# Fitting a helical minibinder to a CopG family protein

A phenylalanine sits on a β-strand of our target, offering a broad, oily ring to an approaching helix. The target is a CopG family ribbon-helix-helix protein from the PVC group of bacteria, and the binder is a 77-residue design with three helices. All structures and outcomes here come from computer prediction, without experimental checks.

Target sequence: MIRGKGMKKEKQNYKRFSVTMPAELYEELEEMAEDRGMDNRSMMISDLVKREVLKHRQLDRSRVMAGTLTISYDAAVDDCANRLIALRRNYLDEVISTFQVMLEDGKNLEIWLVQGQVEVLHTLLSRALKCSKSMMGQITFADAILPPLRTNR

Starting binder: DEVEELYRLAKLLVDAFQAYLENATYENAQAMVTVLGEFLEAAKELGSKYYENIKRNYEYYKEVAKELEEKEKRAAQ

Co-folded model of the target and the binder:
């Protein structure tokens, strides 16, 4: 009965605790879980707390985080693709991958996988938004630091 | 209707990328590859000028997924 000693698996530690809340709030939590198709109250509460933890982490602007920078613009109004390329040259350490698609009527979407200090990533987004009057965009931060990402610029 | 499909695929791709960023596993990388493949077919059918960019990303993340699969297979031994 030889066990695979070469197997290394990161095991999650679970902690238990008890929570008391007003009955009306509890009923709303149960309704929300049912509406979202979540059968496990613990999983839903964990997801909610995880979202708040992620928001808290972003307050530390020197923290290194990963994220998805999503921007869209209307190329018929202002074709800023070359300005975006020039911008990315100043952020080669942060921009891991880019993906570009034309949606409808000249509307372009770009998705950038990014990693870096929160402050730097916010600056990158701010500069991207200034590349076109029609630009819209956001960053959604990841809640974990990834292994070294390969570049695909 | 073709436009609605592209918006649906774009949303799926962002979600898949986000999941991969949160946990770089074979499963999450392969999910991303699947959506990129659907995008590639749509781009080919529409003659999109971004076809080559989509193809490059598809091929790149296929390789990433392959490497993760091999890594997880070795770790399971």
């Amino acid at each position: 009965m030889i066990r695979g000693k070469g197997m290394k698996k990161e095991k999650q530690n679970y902690k238990r605790f008890s929570v008391t809340m007003p009955a009306e709030l509890y009923e709303e939590l149960e309704e929300m879980a049912e509406d979202r198709g979540m059968d496990n109250r613990s999983m839903m509460i964990s997801d909610l707390v995880k979202r708040e933890v992620l928001k808290h982490r972003q307050l530390d602007r020197s923290r290194v985080m990963a994220g998805t920078l999503t921007i869209s613009y209307d190329a018929a109004v202002d074709d800023c693709a070359n300005r975006l390329i020039a911008l990315r040259r100043n952020y080669l350490d942060e921009v891991i991958s880019t993906f570009q698609v034309m949606l409808e009527d000249g509307k372009n979407l770009e998705i950038w996988l990014v990693q870096g200090q929160v402050e730097v990533l916010h600056t990158l987004l701010s500069r991207a938004l200034k590349c076109s009057k029609s630009m819209m965009g956001q960053i959604t931060f990841a809640d974990a630091i990834l292994p070294p990402l390969r570049t695909n610029r | 209707d073709e436009v609605e499909e592209l918006y649906r695929l774009a949303k799926l791709l962002v979600d898949a990328f986000q999941a991969y960023l949160e946990n770089a596993t074979y499963e999450n990388a392969q999910a991303m590859v699947t959506v990129l493949g659907e995008f590639l077919e749509a781009a080919k059918e529409l003659g999109s000028k971004y076809y080559e960019n989509i193809k490059r990303n598809y091929e790149y993340y296929k390789e990433v997924a392959k490497e993760l699969e091999e890594k997880e297979k070795r770790a399971a031994q």

That ring is the target's Phe99. Binder helices 1 and 2 supply hydrophobic contacts around it, while helix 3 hydrogen-bonds along its strand. Every mutation below is in the binder, and each variant is compared with the template, the best design so far.

## V3Y, F17L and E22R

Problem: Would V3Y, F17L and E22R likely compromise the binder's hold on the target?

Solution: Unlikely; the predicted hold tightens greatly. All three sit in helix 1. Leu17 trades target Ile111 for Thr68 and Phe99, keeping Leu113. Arg22 forms a salt bridge with target Asp143, replacing Glu22's with target Lys50, and Tyr3 stays against target Glu104. Credit cannot be divided, and all three enter the template.

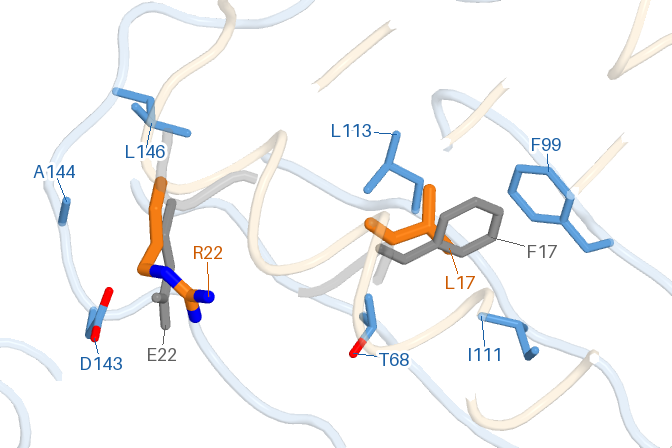
F17L and E22R near target Thr68, Phe99 and Asp143, with old side chains gray, new ones orange and target residues blue. Only one of the repeated predictions is pictured each time, with dashes for its possible hydrogen bonds; the discussion ignores those that don't recur across predictions.

## R22E and E63G

Problem: What do R22E and E63G do to predicted affinity?

Solution: They lower it sharply. Glu22 puts a negative charge beside target Asp143, the salt bridge disappears and the binder shifts. Position 63 has no lasting target contact, but glycine could destabilize helix 3, so either mutation may be responsible.

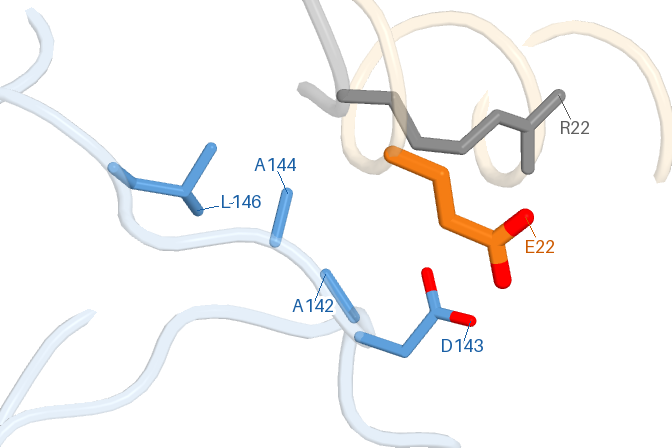
R22E beside target Ala142 and Asp143.

## L17F, L21F and F39M

Problem: Before I order L17F, L21F and F39M, are they predicted to hurt binding?

Solution: Yes, modelled binding suffers badly, and no reliable placement emerges. In the template, Leu21 nestles against target Ala66, Gly67 and Leu113. Rings at both 17 and 21 may crowd this surface, while Met39 removes helix 2's aromatic contact with target Val101.

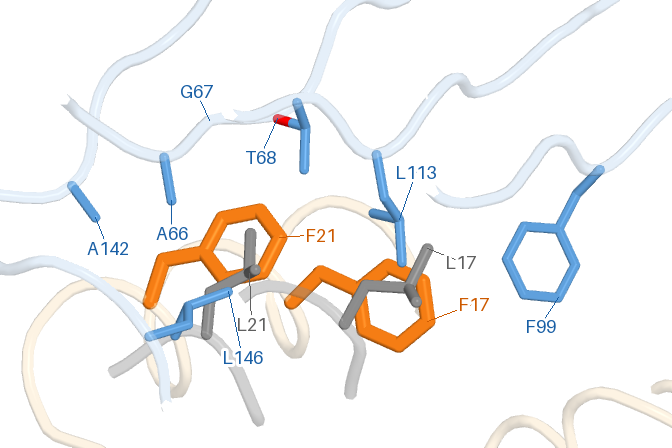
L21F and L17F near target Ala66, Gly67, Phe99 and Leu113.

## L21I and L46I

Problem: Would you expect L21I and L46I to loosen the hold?

Solution: No, it is predicted to tighten. Ile21 keeps most of leucine's neighbors, exchanging target Leu149 for Ala144. Ile46, in helix 2, brushes target Met102, where leucine had no regular contact. Both remain hydrophobic, suggesting that shape makes the difference. Both join the template.

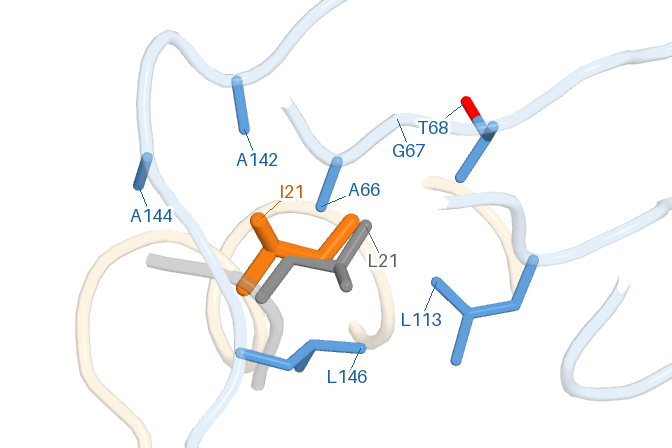
L21I among target Ala66, Gly67, Leu113 and Ala144.

## L17F, I21P and V64L

Problem: Would L17F, I21P and V64L likely compromise the hold?

Solution: Yes, likely severely, with no trustworthy pose. Proline lacks the backbone NH that a helix uses for hydrogen bonding, so it may distort helix 1 at a well-connected position. Phe17 also adds bulk where leucine meets target Thr68 and Phe99. Val64 only grazed target Arg150.

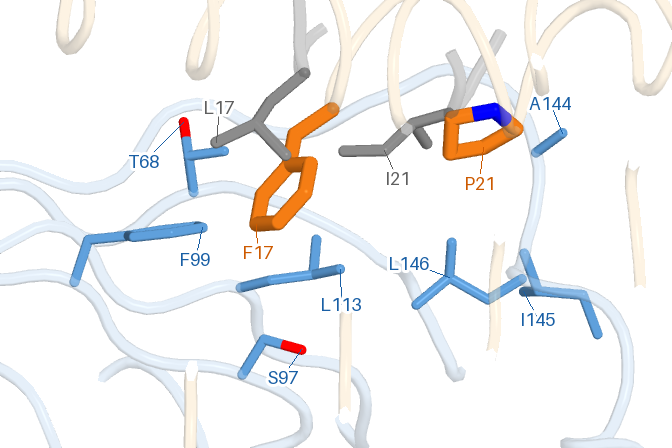
I21P and L17F near target Thr68, Phe99 and Leu146.

## I21D and Y50L

Problem: How do I21D and Y50L change predicted affinity?

Solution: It falls steeply, and the binder's position becomes uncertain. Asp21 would put a charge in a nonpolar patch, which is usually costly. Leu50, in the loop before helix 3, cannot make tyrosine's hydrogen bond to target Asn108.

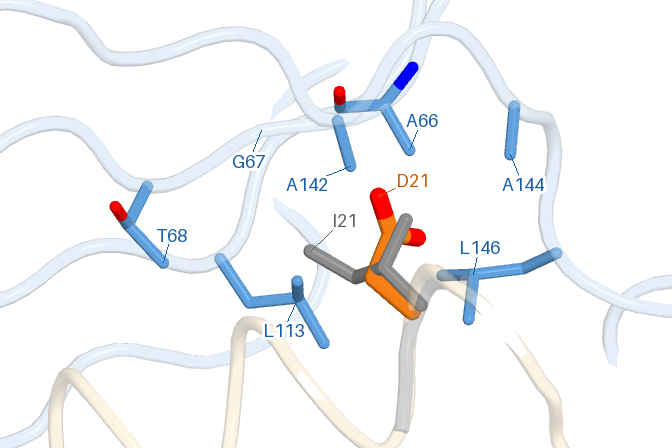
I21D, laid onto the template's pose, near target Ala66, Gly67 and Leu113.

## A10L and Y61E

Problem: Before A10L and Y61E go on the order sheet, are they expected to hurt binding?

Solution: Yes, predicted binding is far worse, with no dependable pose. Ala10 lies close to target Val101, Leu109 and Ile111, perhaps leaving too little room for leucine. Glu61 replaces a ring that rests on target Phe99 and hydrogen-bonds to Ser97.

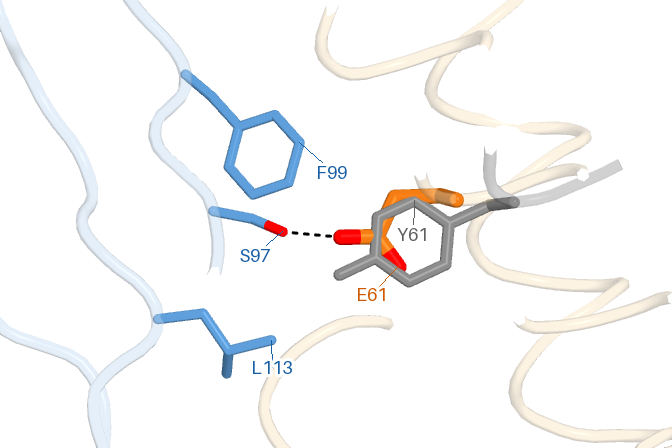
Y61E near target Ser97, Phe99 and Leu113.

## Y3V, L17F and R22E

Problem: Would you expect Y3V, L17F and R22E to loosen the hold?

Solution: Yes, it loosens greatly in the model. These restore three starting residues. Val3 loses target Met102 and Leu103, and Phe17 leaves target Thr68 and Phe99 for Ile111. Either residue at 22 touches target Ala142 without a salt bridge, so that bridge alone cannot explain the trio's value.

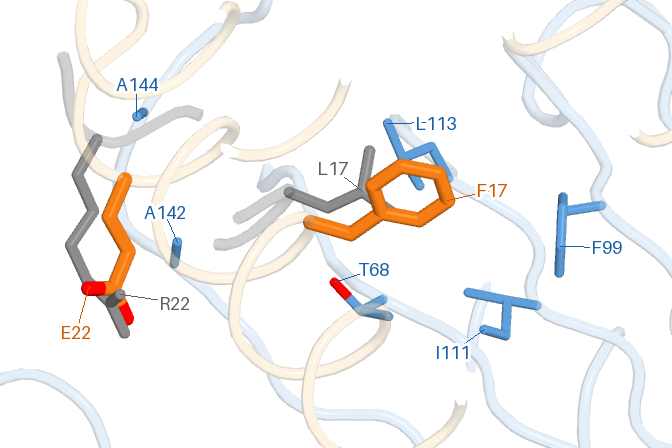
L17F and R22E near target Thr68, Phe99, Ile111 and Ala142.

## L6S and F39Y

Problem: Are L6S and F39Y likely to compromise the hold?

Solution: Yes, probably by a lot; the model cannot place the binder reliably. Ser6 removes a hydrophobic side chain that skims target Val101, Met102 and Leu103. Tyr39 adds a hydroxyl to the ring against target Val101, where it may lack a hydrogen-bond partner.

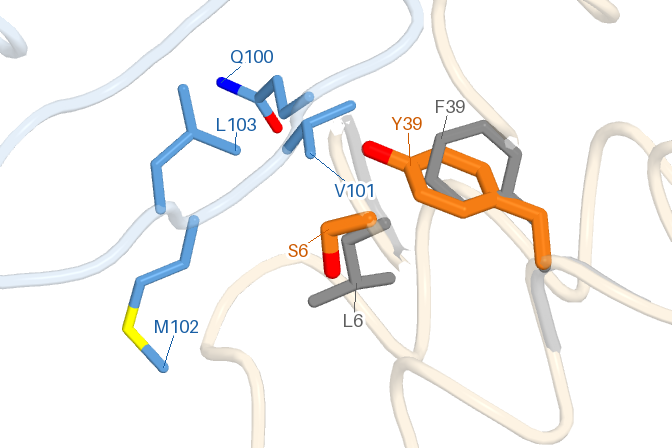
F39Y and L6S, laid onto the template's pose, near target Val101, Met102 and Leu103.

## L13E, F39Y and K49R

Problem: What do L13E, F39Y and K49R do to computed affinity?

Solution: They reduce it drastically, leaving no convincing pose. Glu13 swaps a hydrophobic contact with target Phe99 for a charge, a plausible cause. Tyr39 again adds its hydroxyl, while Arg49 keeps the charge of a loop lysine that just reaches target Met102.

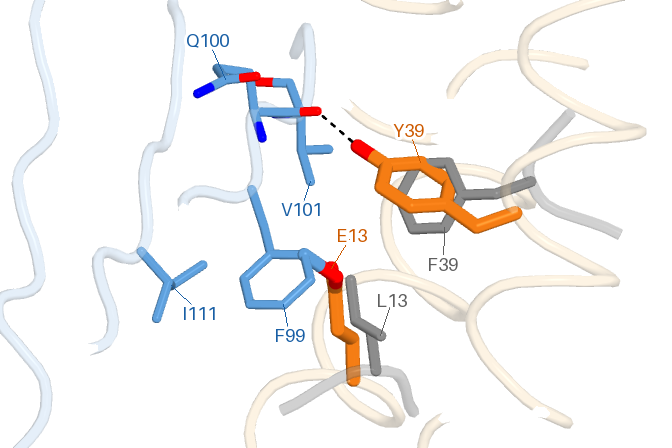
L13E and F39Y near target Phe99 and Val101.

## Y3W and I54V

Problem: Before I order Y3W and I54V, does the model say they hurt binding?

Solution: Yes, predicted binding suffers heavily. Trp3 touches target Met102, Leu103 and Glu104 just as tyrosine does, and Val54 keeps a faint contact with target Gln100. Binder Glu67 stops resting against target Arg150, but the contacts do little to explain so large a drop.

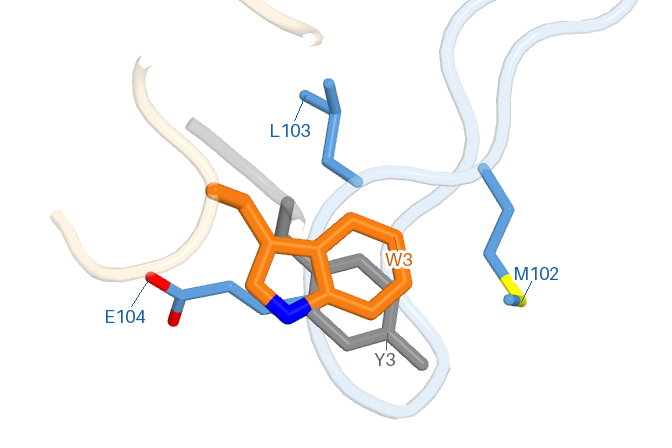
Y3W against target Met102, Leu103 and Glu104.

## S48Y and E67D

Problem: Should we expect S48Y and E67D to loosen the hold?

Solution: Yes, the modelled hold is much looser. Tyr48 reaches from its loop to target Val101 and hydrogen-bonds to Met102's backbone. However, binder Tyr3 loses target Leu103 and Glu104, and the shorter Asp67 in helix 3 loses the salt bridge to target Arg150. New contacts can come with costs elsewhere.

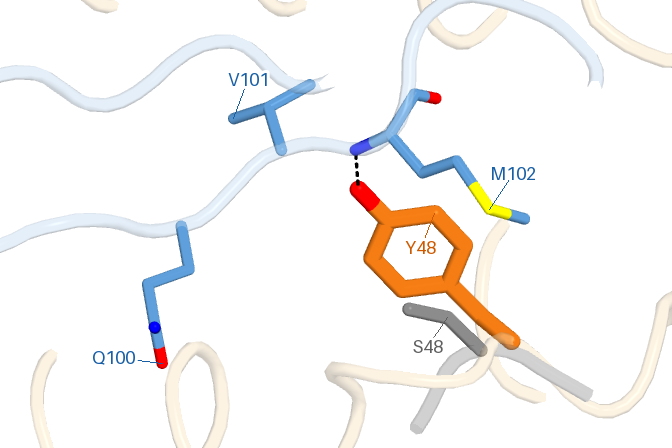
S48Y beside target Val101 and Met102.

## I21L and Y61W

Problem: Would I21L and Y61W likely compromise the hold?

Solution: Yes, the predicted loss is large. Leu21 gives up target Ala144. The bulkier Trp61 loses the hydrogen bond to target Ser97 and only grazes Phe99. Leucine served at 21 in earlier templates, which casts suspicion on tryptophan without isolating it.

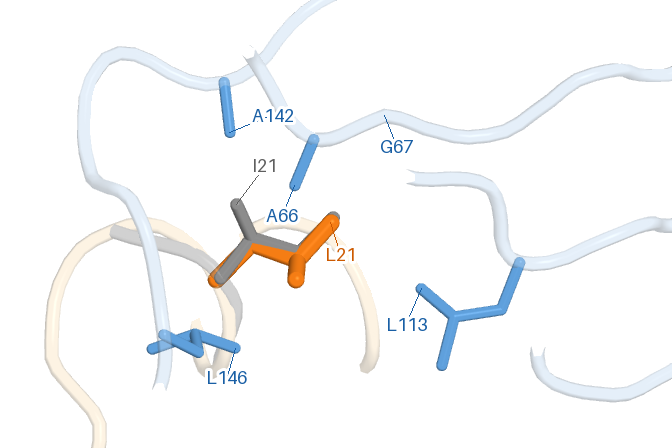
I21L, with the template laid onto the new pose, near target Ala66, Gly67 and Leu113.

## I21Y and N53L

Problem: What happens to predicted affinity with I21Y and N53L?

Solution: It drops sharply, and no credible pose is found. Tyrosine may be too large for isoleucine's place against target Ala66 and Gly67. In helix 3, leucine's side chain cannot replace Asn53's hydrogen bonds to the backbone of target Thr98 and Gln100.

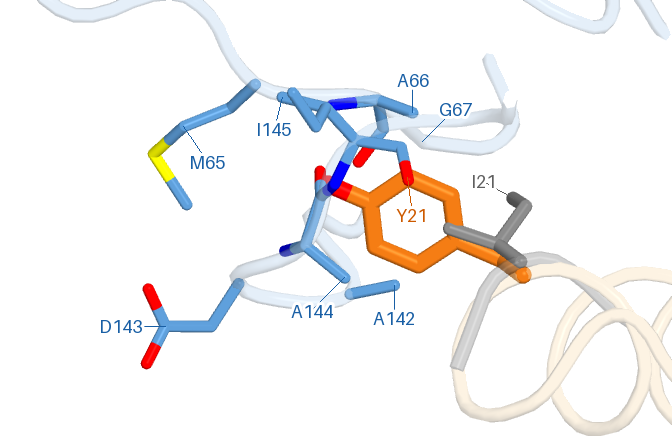
I21Y, laid onto the template's pose, near target Ala66, Gly67 and Ala142.

## D1N, N57A and E67Y

Problem: Before ordering D1N, N57A and E67Y, should I expect them to hurt binding?

Solution: Yes, predicted binding is far weaker and the pose unresolved. Asn1 removes a negative charge near target Glu104, which seems helpful. But Ala57 gives up a hydrogen bond to target Thr98's backbone, and Tyr67 cannot form the salt bridge with target Arg150.

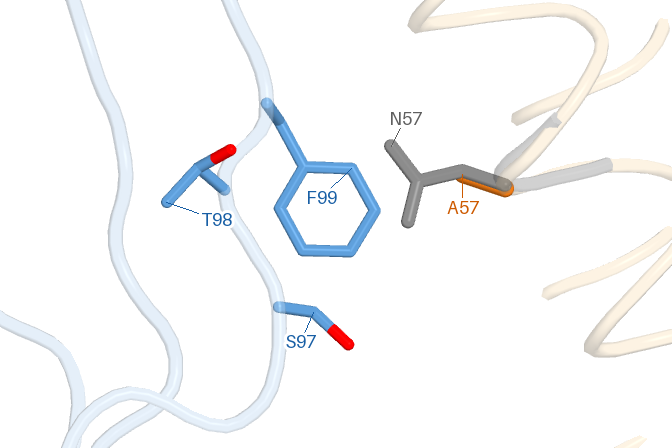
N57A, laid onto the template's pose, near target Ser97, Thr98 and Phe99.

## D1E, A24P and L36I

Problem: Would you expect D1E, A24P and L36I to loosen the hold?

Solution: Yes, the computed hold loosens. Glu1 moves clear of target Glu104, Pro24 still meets target Pro147, and Ile36 in helix 2 still meets target Phe99. Binder Asn53 fits less closely against target Gln100, but the contacts offer no clear cause.

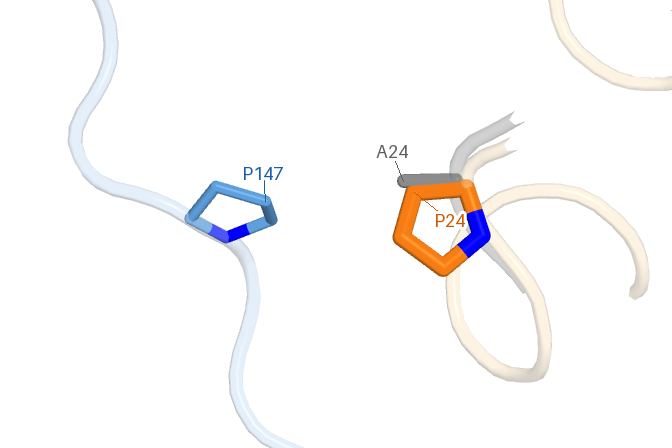
A24P beside target Pro147.

## A24I and K49P

Problem: Would A24I and K49P likely compromise the hold?

Solution: Unlikely; it would probably tighten. Both positions lie in loops. Ile24 offers target Pro147 more hydrophobic surface than alanine does. Pro49 settles against target Met102, which lysine hardly reached, and may stiffen its loop. Both enter the template, although binder Tyr20 loses contact with target Leu146.

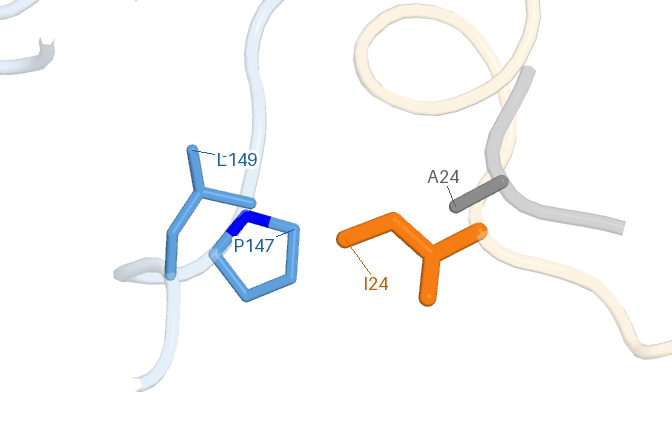
A24I near target Pro147 and Leu149.

## Y50D and Y61H

Problem: What do Y50D and Y61H do to predicted affinity?

Solution: Nothing meaningful; it holds about steady. Asp50 gives up target Val101, Met102 and Asn108 but hydrogen-bonds to Gln100's backbone. His61 loses target Phe99 yet keeps the hydrogen bond to Ser97. These polar contacts may offset the lost packing. The template keeps both tyrosines.

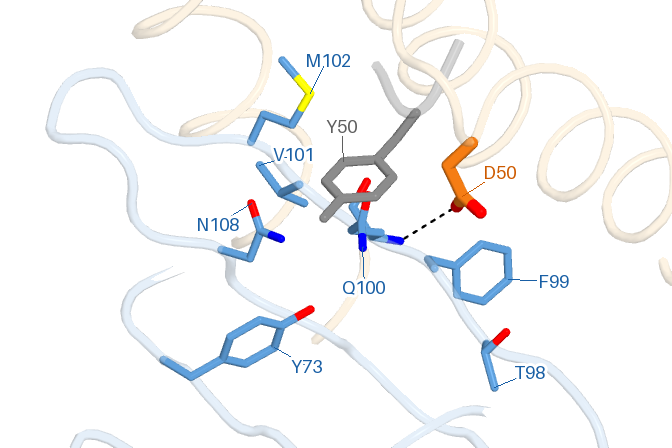
Y50D near target Gln100, Val101, Met102 and Asn108.

## What this target wants from a binder

The best design carries V3Y, F17L, L21I, E22R, A24I, L46I and K49P. It is predicted to bind far better than the start, with a confidently modelled interface.

Final binder: DEYEELYRLAKLLVDALQAYIRNITYENAQAMVTVLGEFLEAAKEIGSPYYENIKRNYEYYKEVAKELEEKEKRAAQ

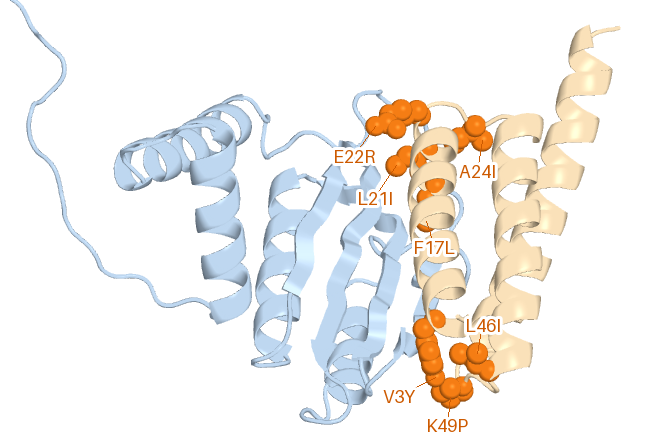
The final complex, with the target pale blue, the binder pale orange and side chains that differ from the start as orange spheres.

Because mutations came in groups, each single-position preference is an inference. The predictions favor a hydrophobic center, with binder Leu13, Leu17 and Leu36 around target Phe99, Phe39 against target Val101, and Ile21 over target Ala66 and Gly67. Toward the edges, they favor Tyr3 along target Met102 to Glu104, Ile46 and Pro49 at target Met102, and Ile24 at target Pro147. Arg22 belongs to a favored group, though its salt bridge does not persist.

They also favor keeping the polar contacts: binder Asn53 and Asn57 to the target's strand backbone, Gln18 to target Thr68, and Glu67 to target Arg150. Positions 50 and 61 appear to accept different side chains that still form hydrogen bonds.

The predictions disfavor variants with charges at 13 or 21, rings at 17 or 21, a hydroxyl on the ring at 39, tryptophan at 3 or 61, or proline or glycine introduced within a helix.